The starting design was a 94-residue helical minibinder that lay with its first, second and fifth helices against the ribosomal silencing factor RsfS from Alphaproteobacteria. Every complex described here was modelled, and every binding outcome is a prediction from those models rather than a measurement.

Target sequence: MAATAATSKAKEAPEKDPGTSEELLARIVEFLESEKAEELVQIDLRGHSEIADYMVICSGRSTRQVTALAEKLTEMIKLEFGRFAKIEGKSQGDWVLIDTGDVIVHIFRPEVREFYQLEKMWLPSGDTEAG

Starting binder: HELSGGEFFRLAMERAEGLSPEQKVILAIAAMLHDVKEENPEEKLETVSSIDEALGMTADEFLAFIREQAKKVSPRVSRLLEILALLGEFLFAQ

The predicted pose of the binder on its target:
Amino acid sequence: MAATAATSKAKEAPEKDPGTSEELLARIVEFLESEKAEELVQIDLRGHSEIADYMVICSGRSTRQVTALAEKLTEMIKLEFGRFAKIEGKSQGDWVLIDTGDVIVHIFRPEVREFYQLEKMWLPSGDTEAG
Amino acid sequence: HELSGGEFFRLAMERAEGLSPEQKVILAIAAMLHDVKEENPEEKLETVSSIDEALGMTADEFLAFIREQAKKVSPRVSRLLEILALLGEFLFAQ
Repeated sequence: MAATAATSKAKEAPEKDPGTSEELLARIVEFLESEKAEELVQIDLRGHSEIADYMVICSGRSTRQVTALAEKLTEMIKLEFGRFAKIEGKSQGDWVLIDTGDVIVHIFRPEVREFYQLEKMWLPSGDTEAG
Repeated sequence: HELSGGEFFRLAMERAEGLSPEQKVILAIAAMLHDVKEENPEEKLETVSSIDEALGMTADEFLAFIREQAKKVSPRVSRLLEILALLGEFLFAQ
């Protein structure tokens, strides 16, 4: 049995481009879930705004986790997509906003999220109240 | 002395009873404005300095305030303010 000739294909690192907004969204969601973010919700902004394509909302269990999620997410975006995300609200760790361009990410502590009733933002009107 | 977003949030919780959903959205975004200003002290960004001032605004007045601030700041911070206005529009529509 003659062994097949060894493939001499040069090692080629696939070039990572900035990606489509859908690719970015999928990776952000996967990353946040792998880092134990909770109550993750995705919102499609297309057709509603030109500022961004998607919004992601999730929670961290503590100020430390909220801050850590934001920092790790920003590093991942820089390393894998070459984008420099903008972070706001990091100093208190109650609500951090991360702007990656095509995807806006909000990370809240649960009590902040509940107080402002932000969950209603991503719920369609599936619960009807008699009008 | 300037309030941090966290200090603003805590004060808002002291007023929580009787707040309308619209008022809660205004307070939430106002709290983030304090954080934006604190993290961008070089910007000529005006915040809503007290809970009472925030509660005196309608949703439309608050969005107009945000967008007027967006005209006065750098493009990077202006985009952040437009993102906050968008969030407000979605939340006020609920």

On the binder's first helix, F9, A12, M13 and A16 gathered around the target's F115. The second helix set A28 against the target's Y116 and M32 against its W95. The fifth laid I83, L84, L86, L87, F90 and L91 along a largely nonpolar stretch of the target, while R76 and R79 formed salt bridges with the target's E88 and D99. Each round was compared with the template, meaning the best design up to that point.

Once K24R was introduced in the second helix, the predicted interaction with the target strengthened. The lysine had only grazed the target's F115, Y116 and Q117, whereas the arginine settled against Y116 and Q117. Its broad, flat guanidinium group suits an aromatic neighbour, and fuller contact with Y116 was a plausible source of the gain. K24R entered the template.

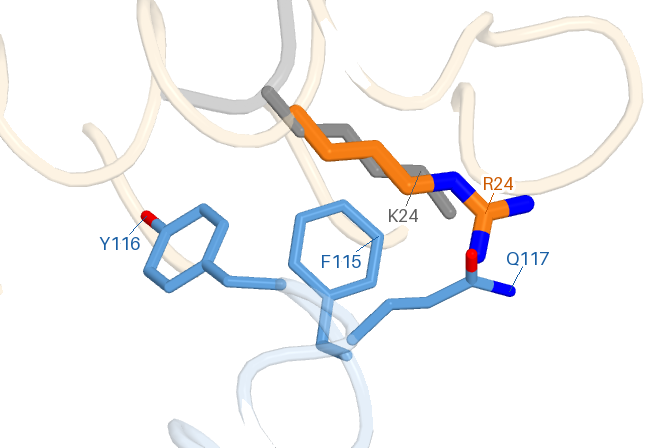
K24R beside the target's F115, Y116 and Q117, with the old side chain gray, the new one orange and target residues blue. These views use one predicted model apiece and draw its polar contacts as dashes; only those that persist from model to model count as bonds in the text.

The R76D variant looked like neither a better nor a worse binder than the template in the models. This fifth-helix arginine had leaned on the target's K86 and paired with its E88; aspartate made a salt bridge with K86 instead. With both charges available nearby, one pairing apparently replaced the other. R76 stayed.

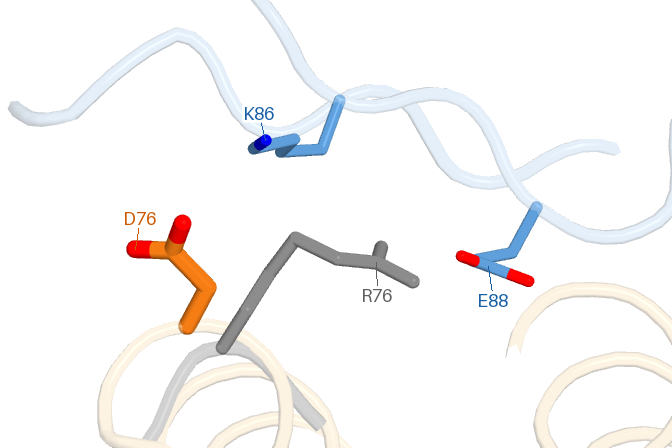
R76D with the target's K86 and E88.

The thing to know about F9M was that it left the predicted interaction about where it was. Methionine retained the first helix's contacts with the target's V112 and Y116 but let go of F115. A flexible nonpolar chain seemed an adequate substitute for the ring, and the template kept F9.

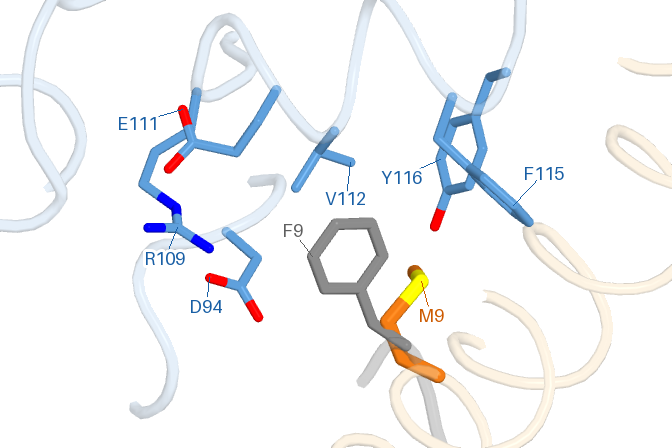
F9M near the target's V112, F115 and Y116.

With Q94Y at the binder's C-terminus, the computed interaction persisted essentially unaltered. Glutamine had brushed the target's K120, E129 and G131, while tyrosine rested on M121. Meanwhile the binder's L87 lost its hold on the target's W95 and M121, which may have offset any benefit. The swap was set aside.

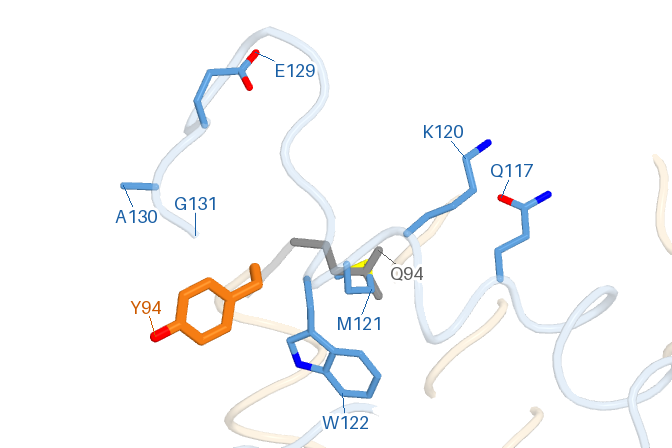
Q94Y among the target's K120, M121, E129 and G131.

The A28L variant was predicted to bind about as well as the template. Alanine in the second helix already touched the target's Y116, and leucine reached F108 too. There was evidently room for a larger side chain, but filling it brought no clear advantage, so A28 remained.

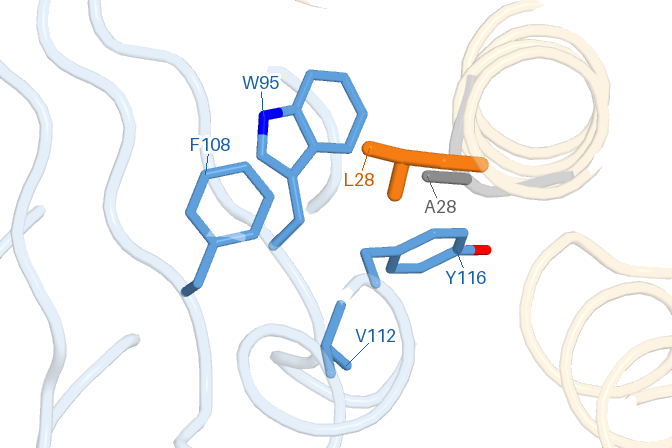
A28L beside the target's F108 and Y116.

The point about R24V was that it left modelled binding much the same. Valine gave up arginine's contact with the target's Q117 but stayed against Y116. This suggested that covering Y116 mattered more here than carrying a positive charge. The template retained R24.

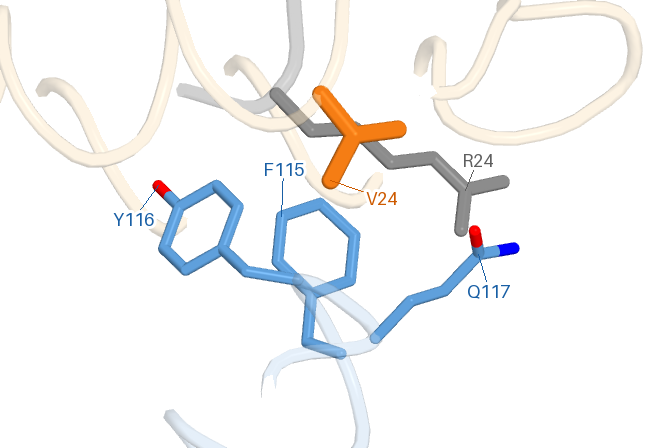
R24V facing the target's F115, Y116 and Q117.

After E38T was made in the second helix, the predicted interaction held steady. Glutamate had only skimmed the target's S91 and Q92, and threonine found no lasting partner, so there was probably little to lose. The swap was not kept.

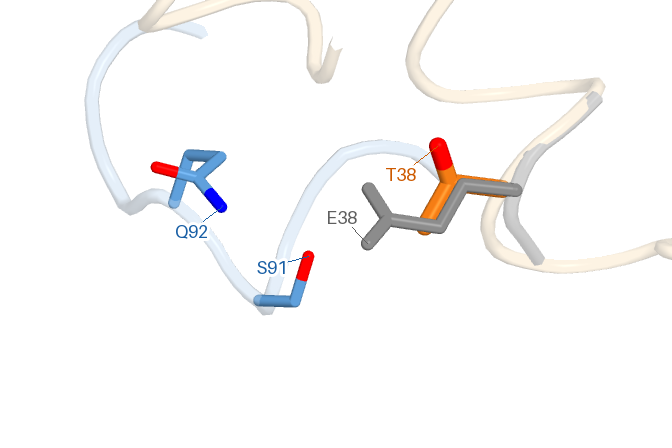
E38T near the target's S91 and Q92.

The A93N variant looked level with the template in predicted binding. Neither alanine nor asparagine, at the end of the fifth helix, made sustained contact with the target, as would fit a position outside the interface. A93 stayed.

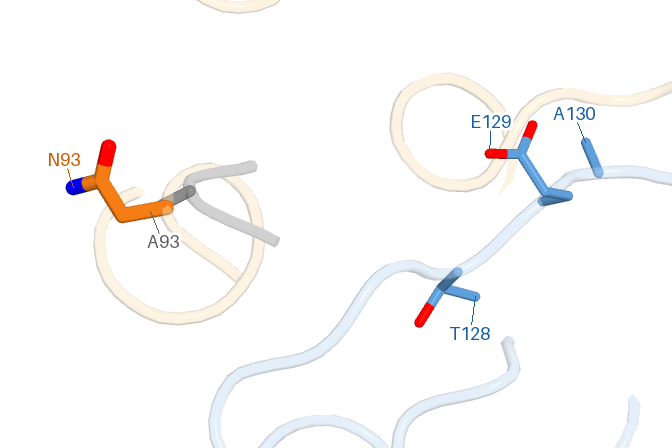
A93N with the target's T128, E129 and A130.

What mattered about the paired swaps N40H and F90I was that they strengthened the predicted interaction. In the loop after the second helix, histidine preserved asparagine's hydrogen bond to the target's E88. On the fifth helix, isoleucine kept phenylalanine's contact with the target's I43 and exchanged L45 for M55. The binder's L86 also reached M55, and its M32 and Q94 met the target's F108 and M121, respectively. The smaller, branched side chain may have let the helix seat more closely, but neither swap was tested alone, so neither can take the credit. Both joined the template.

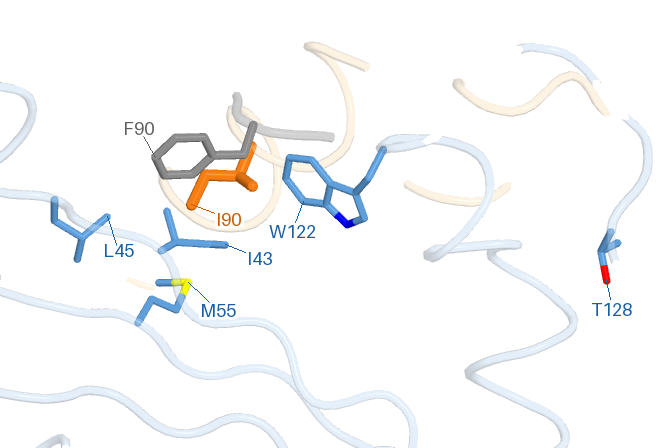
F90I beside the target's I43, L45 and M55.

Once L84R was placed in the fifth helix, the modelled interaction remained about as strong. Leucine had lain against the target's W95; arginine lay along L97 and hydrogen-bonded to H106. The binder's F9, A31 and D35 picked up contacts with W95, perhaps compensating for the missing leucine. The template kept L84.

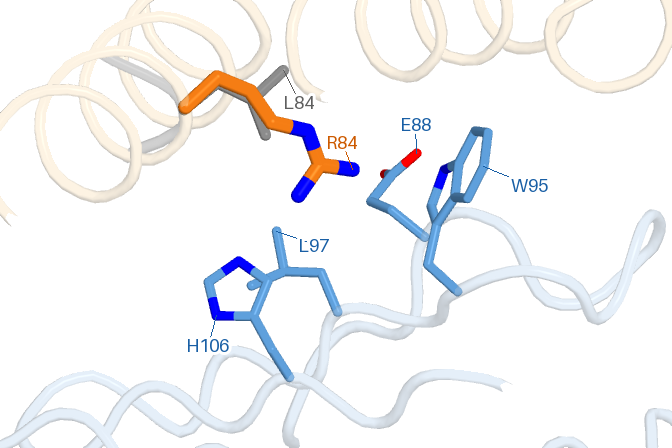
L84R among the target's W95, L97 and H106.

The L19F variant appeared no stronger or weaker than the template in the predictions. From the loop after the first helix, phenylalanine pressed on the target's F115, which leucine had hardly reached. Other binder residues already covered that ring, possibly leaving little to gain. L19 was retained.

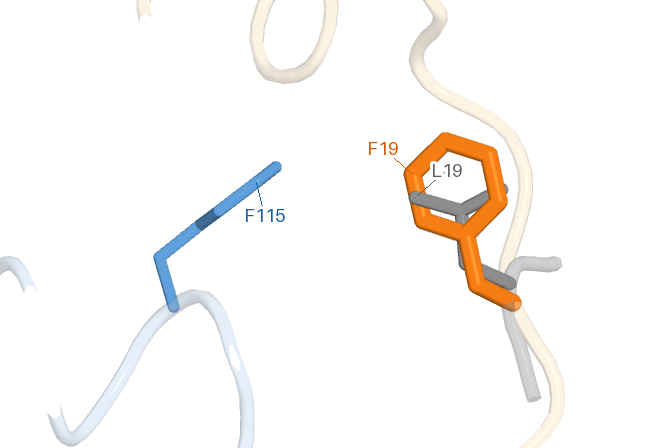
L19F next to the target's F115.

The thing to know about M32S with L87V was that the pair weakened predicted binding. Serine still touched the target's W95 but lacked methionine's reach to F108. Valine met the target's W95 and M121, where leucine had lightly touched M55, I57 and H106. Farther along, the binder's I90 and Q94 lost the target's I43 and M121. Shrinking both side chains probably left less nonpolar surface to bury, although the cost could not be assigned to either. Both were dropped.

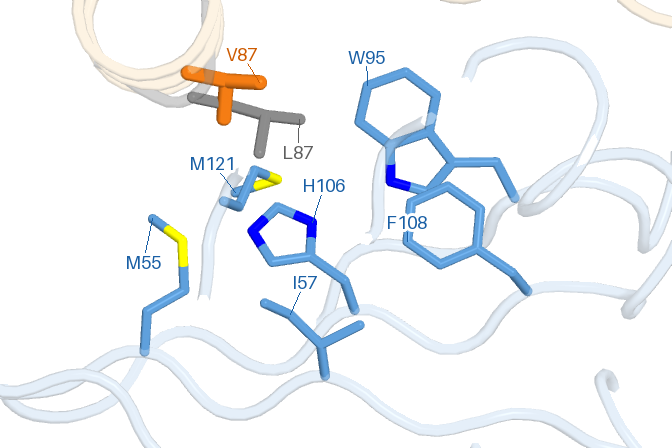
L87V among the target's M55, W95, H106 and M121.

When A12L was introduced in the first helix, the computed interaction weakened. Alanine had fitted against the target's F115, and leucine touched Y116 as well. Despite some gains elsewhere, the binder's M32, L84 and L86 came away from the target's F108, W95 and M55, respectively. Extra bulk at a close approach may have shifted the binder's seating. A12 stayed.

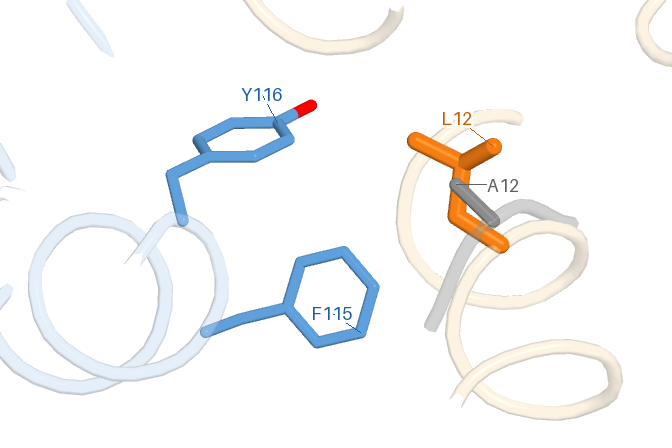
A12L against the target's F115 and Y116.

The R24Y variant looked like the template's equal in modelled binding. Arginine had been lying on the target's Y116 and hydrogen-bonding to the backbone of F115. Tyrosine gave up that bond but spread across F115, Y116 and Q117. Like arginine and valine, it supplied the Y116 contact that seemed to count here. R24 remained.

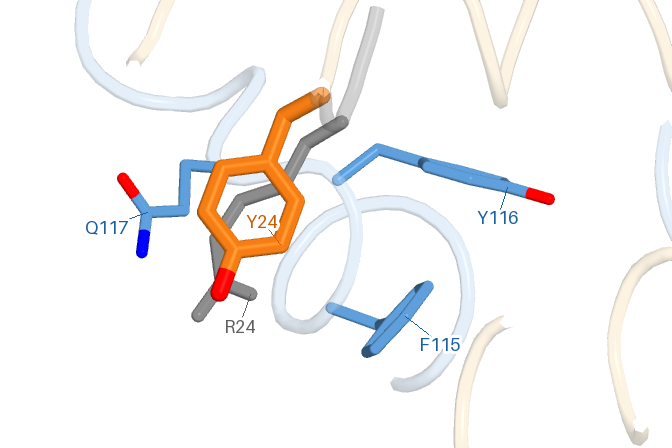
R24Y alongside the target's F115, Y116 and Q117.

The upshot of F9Y was that it hardly moved the predicted interaction. The ring stayed on the target's F115 and Y116, losing V112 while adding a hydrogen bond to the backbone of E111. A hydroxyl must shed water to make such a bond, which may explain the even trade. The swap was not adopted.

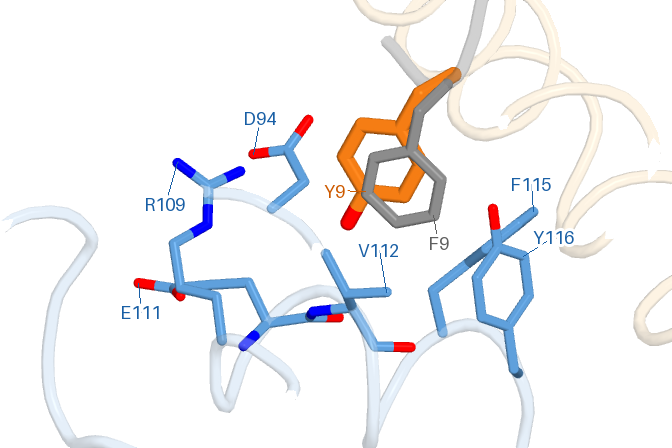
F9Y near the target's E111, V112, F115 and Y116.

With I90M in place, the expected binding strength was little changed. Both side chains touched the target's I43, but methionine reached L45 and M121 instead of M55. This nonpolar patch seemed to accept more than one shape, and the template kept I90.

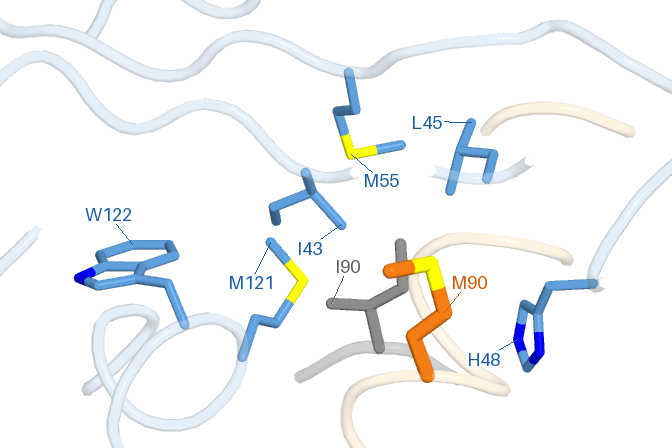
I90M among the target's I43, L45, M55 and M121.

The R79H variant was predicted to be a worse binder than the template. Arginine had formed a salt bridge with the target's D99 and hydrogen bonds to the backbone of I51 and G101. Histidine touched I51 and hydrogen-bonded to D99, but, being shorter and mostly uncharged, it probably could not replace that network. R79 was retained.

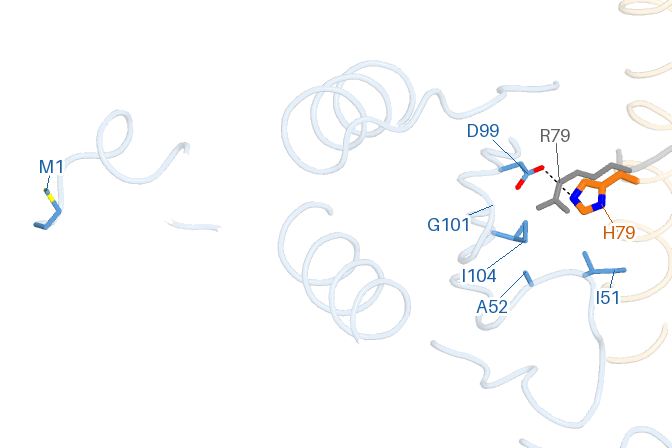
R79H with the target's I51, D99 and G101.

The point about L80T, in the fifth helix, was that it strengthened the modelled interaction. Leucine had offered only a nonpolar surface to the target's E88; threonine kept the contact and added a hydrogen bond. Giving the carboxylate a polar partner was a likely reason for the gain, though contacts also shifted elsewhere, with the binder's M32 moving from the target's F108 to E88 and its D35 meeting the target's G89. L80T was carried forward.

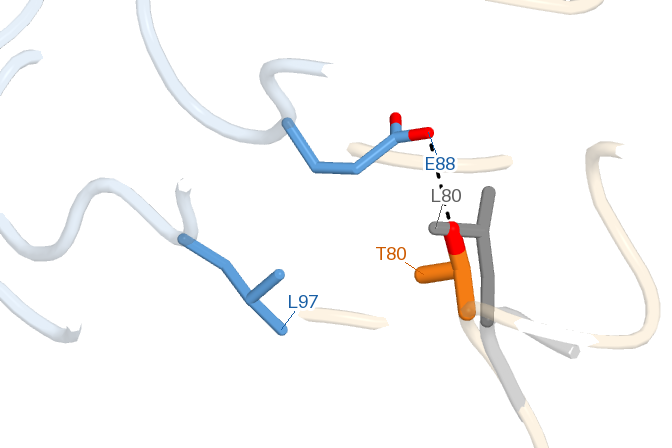
L80T beside the target's E88 and L97.

Once A12W and V36Y were introduced together, the predicted interaction weakened sharply. Tryptophan still met the target's F115, and tyrosine, on the second helix, still met its E88. The binder's M32 and E39, however, no longer rested on E88, and its D35 left the target's G89, even as the fifth helix gained contacts. The large rings may have pushed the second helix out of position. That would agree with the result for A12L, but the share owed to each swap was unknown. Neither was kept.

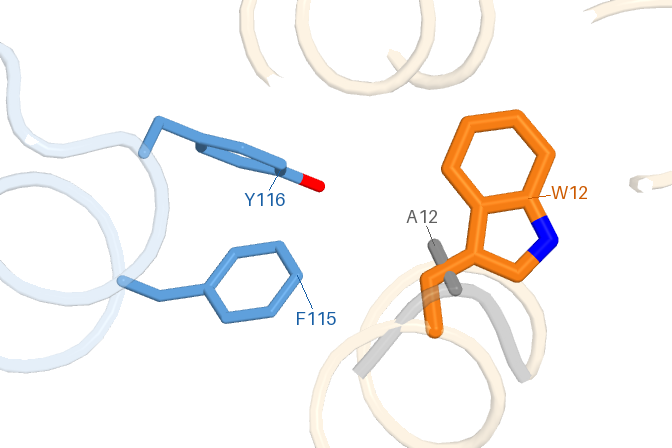
A12W next to the target's F115 and Y116.

The best design overall carried K24R, N40H, L80T and F90I. It was predicted to bind far better than the start, and its interface was modelled with confidence.

Final binder: HELSGGEFFRLAMERAEGLSPEQRVILAIAAMLHDVKEEHPEEKLETVSSIDEALGMTADEFLAFIREQAKKVSPRVSRTLEILALLGEILFAQ

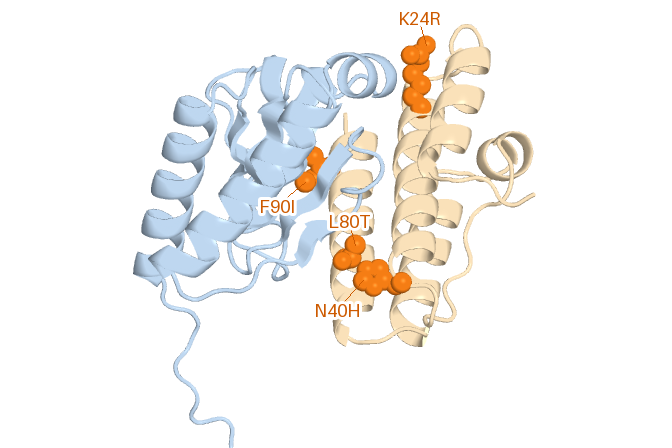
The final complex, with the target pale blue, the binder pale orange and side chains that differ from the start as orange spheres.

The predictions favored a binder that covered the target's F115 and Y116 closely without crowding them. That meant a sizeable, mostly nonpolar side chain at binder position 9, a small alanine at 12, and a residue at 24 able to lie on Y116, where arginine, valine and tyrosine fared alike. They also favored nonpolar side chains at binder positions 32, 83, 84, 86, 87, 90 and 91, spanning the target's W95, I104, I51, M55, L118 and M121, although arginine was tolerated at 84. Isoleucine and methionine served similarly at 90.

At the target's acidic residues, the models preferred polar partners: arginine at binder position 79 to join D99 and the nearby backbone, and threonine at 80 to hydrogen-bond with E88, as the binder's H40 also did. The changes to avoid were added bulk at 12, alone or with a large ring at 36, histidine in place of R79, and shortening 32 and 87 together. Swaps at the binder's peripheral positions 19, 38, 93 and 94 made little predicted difference, even when they added contact.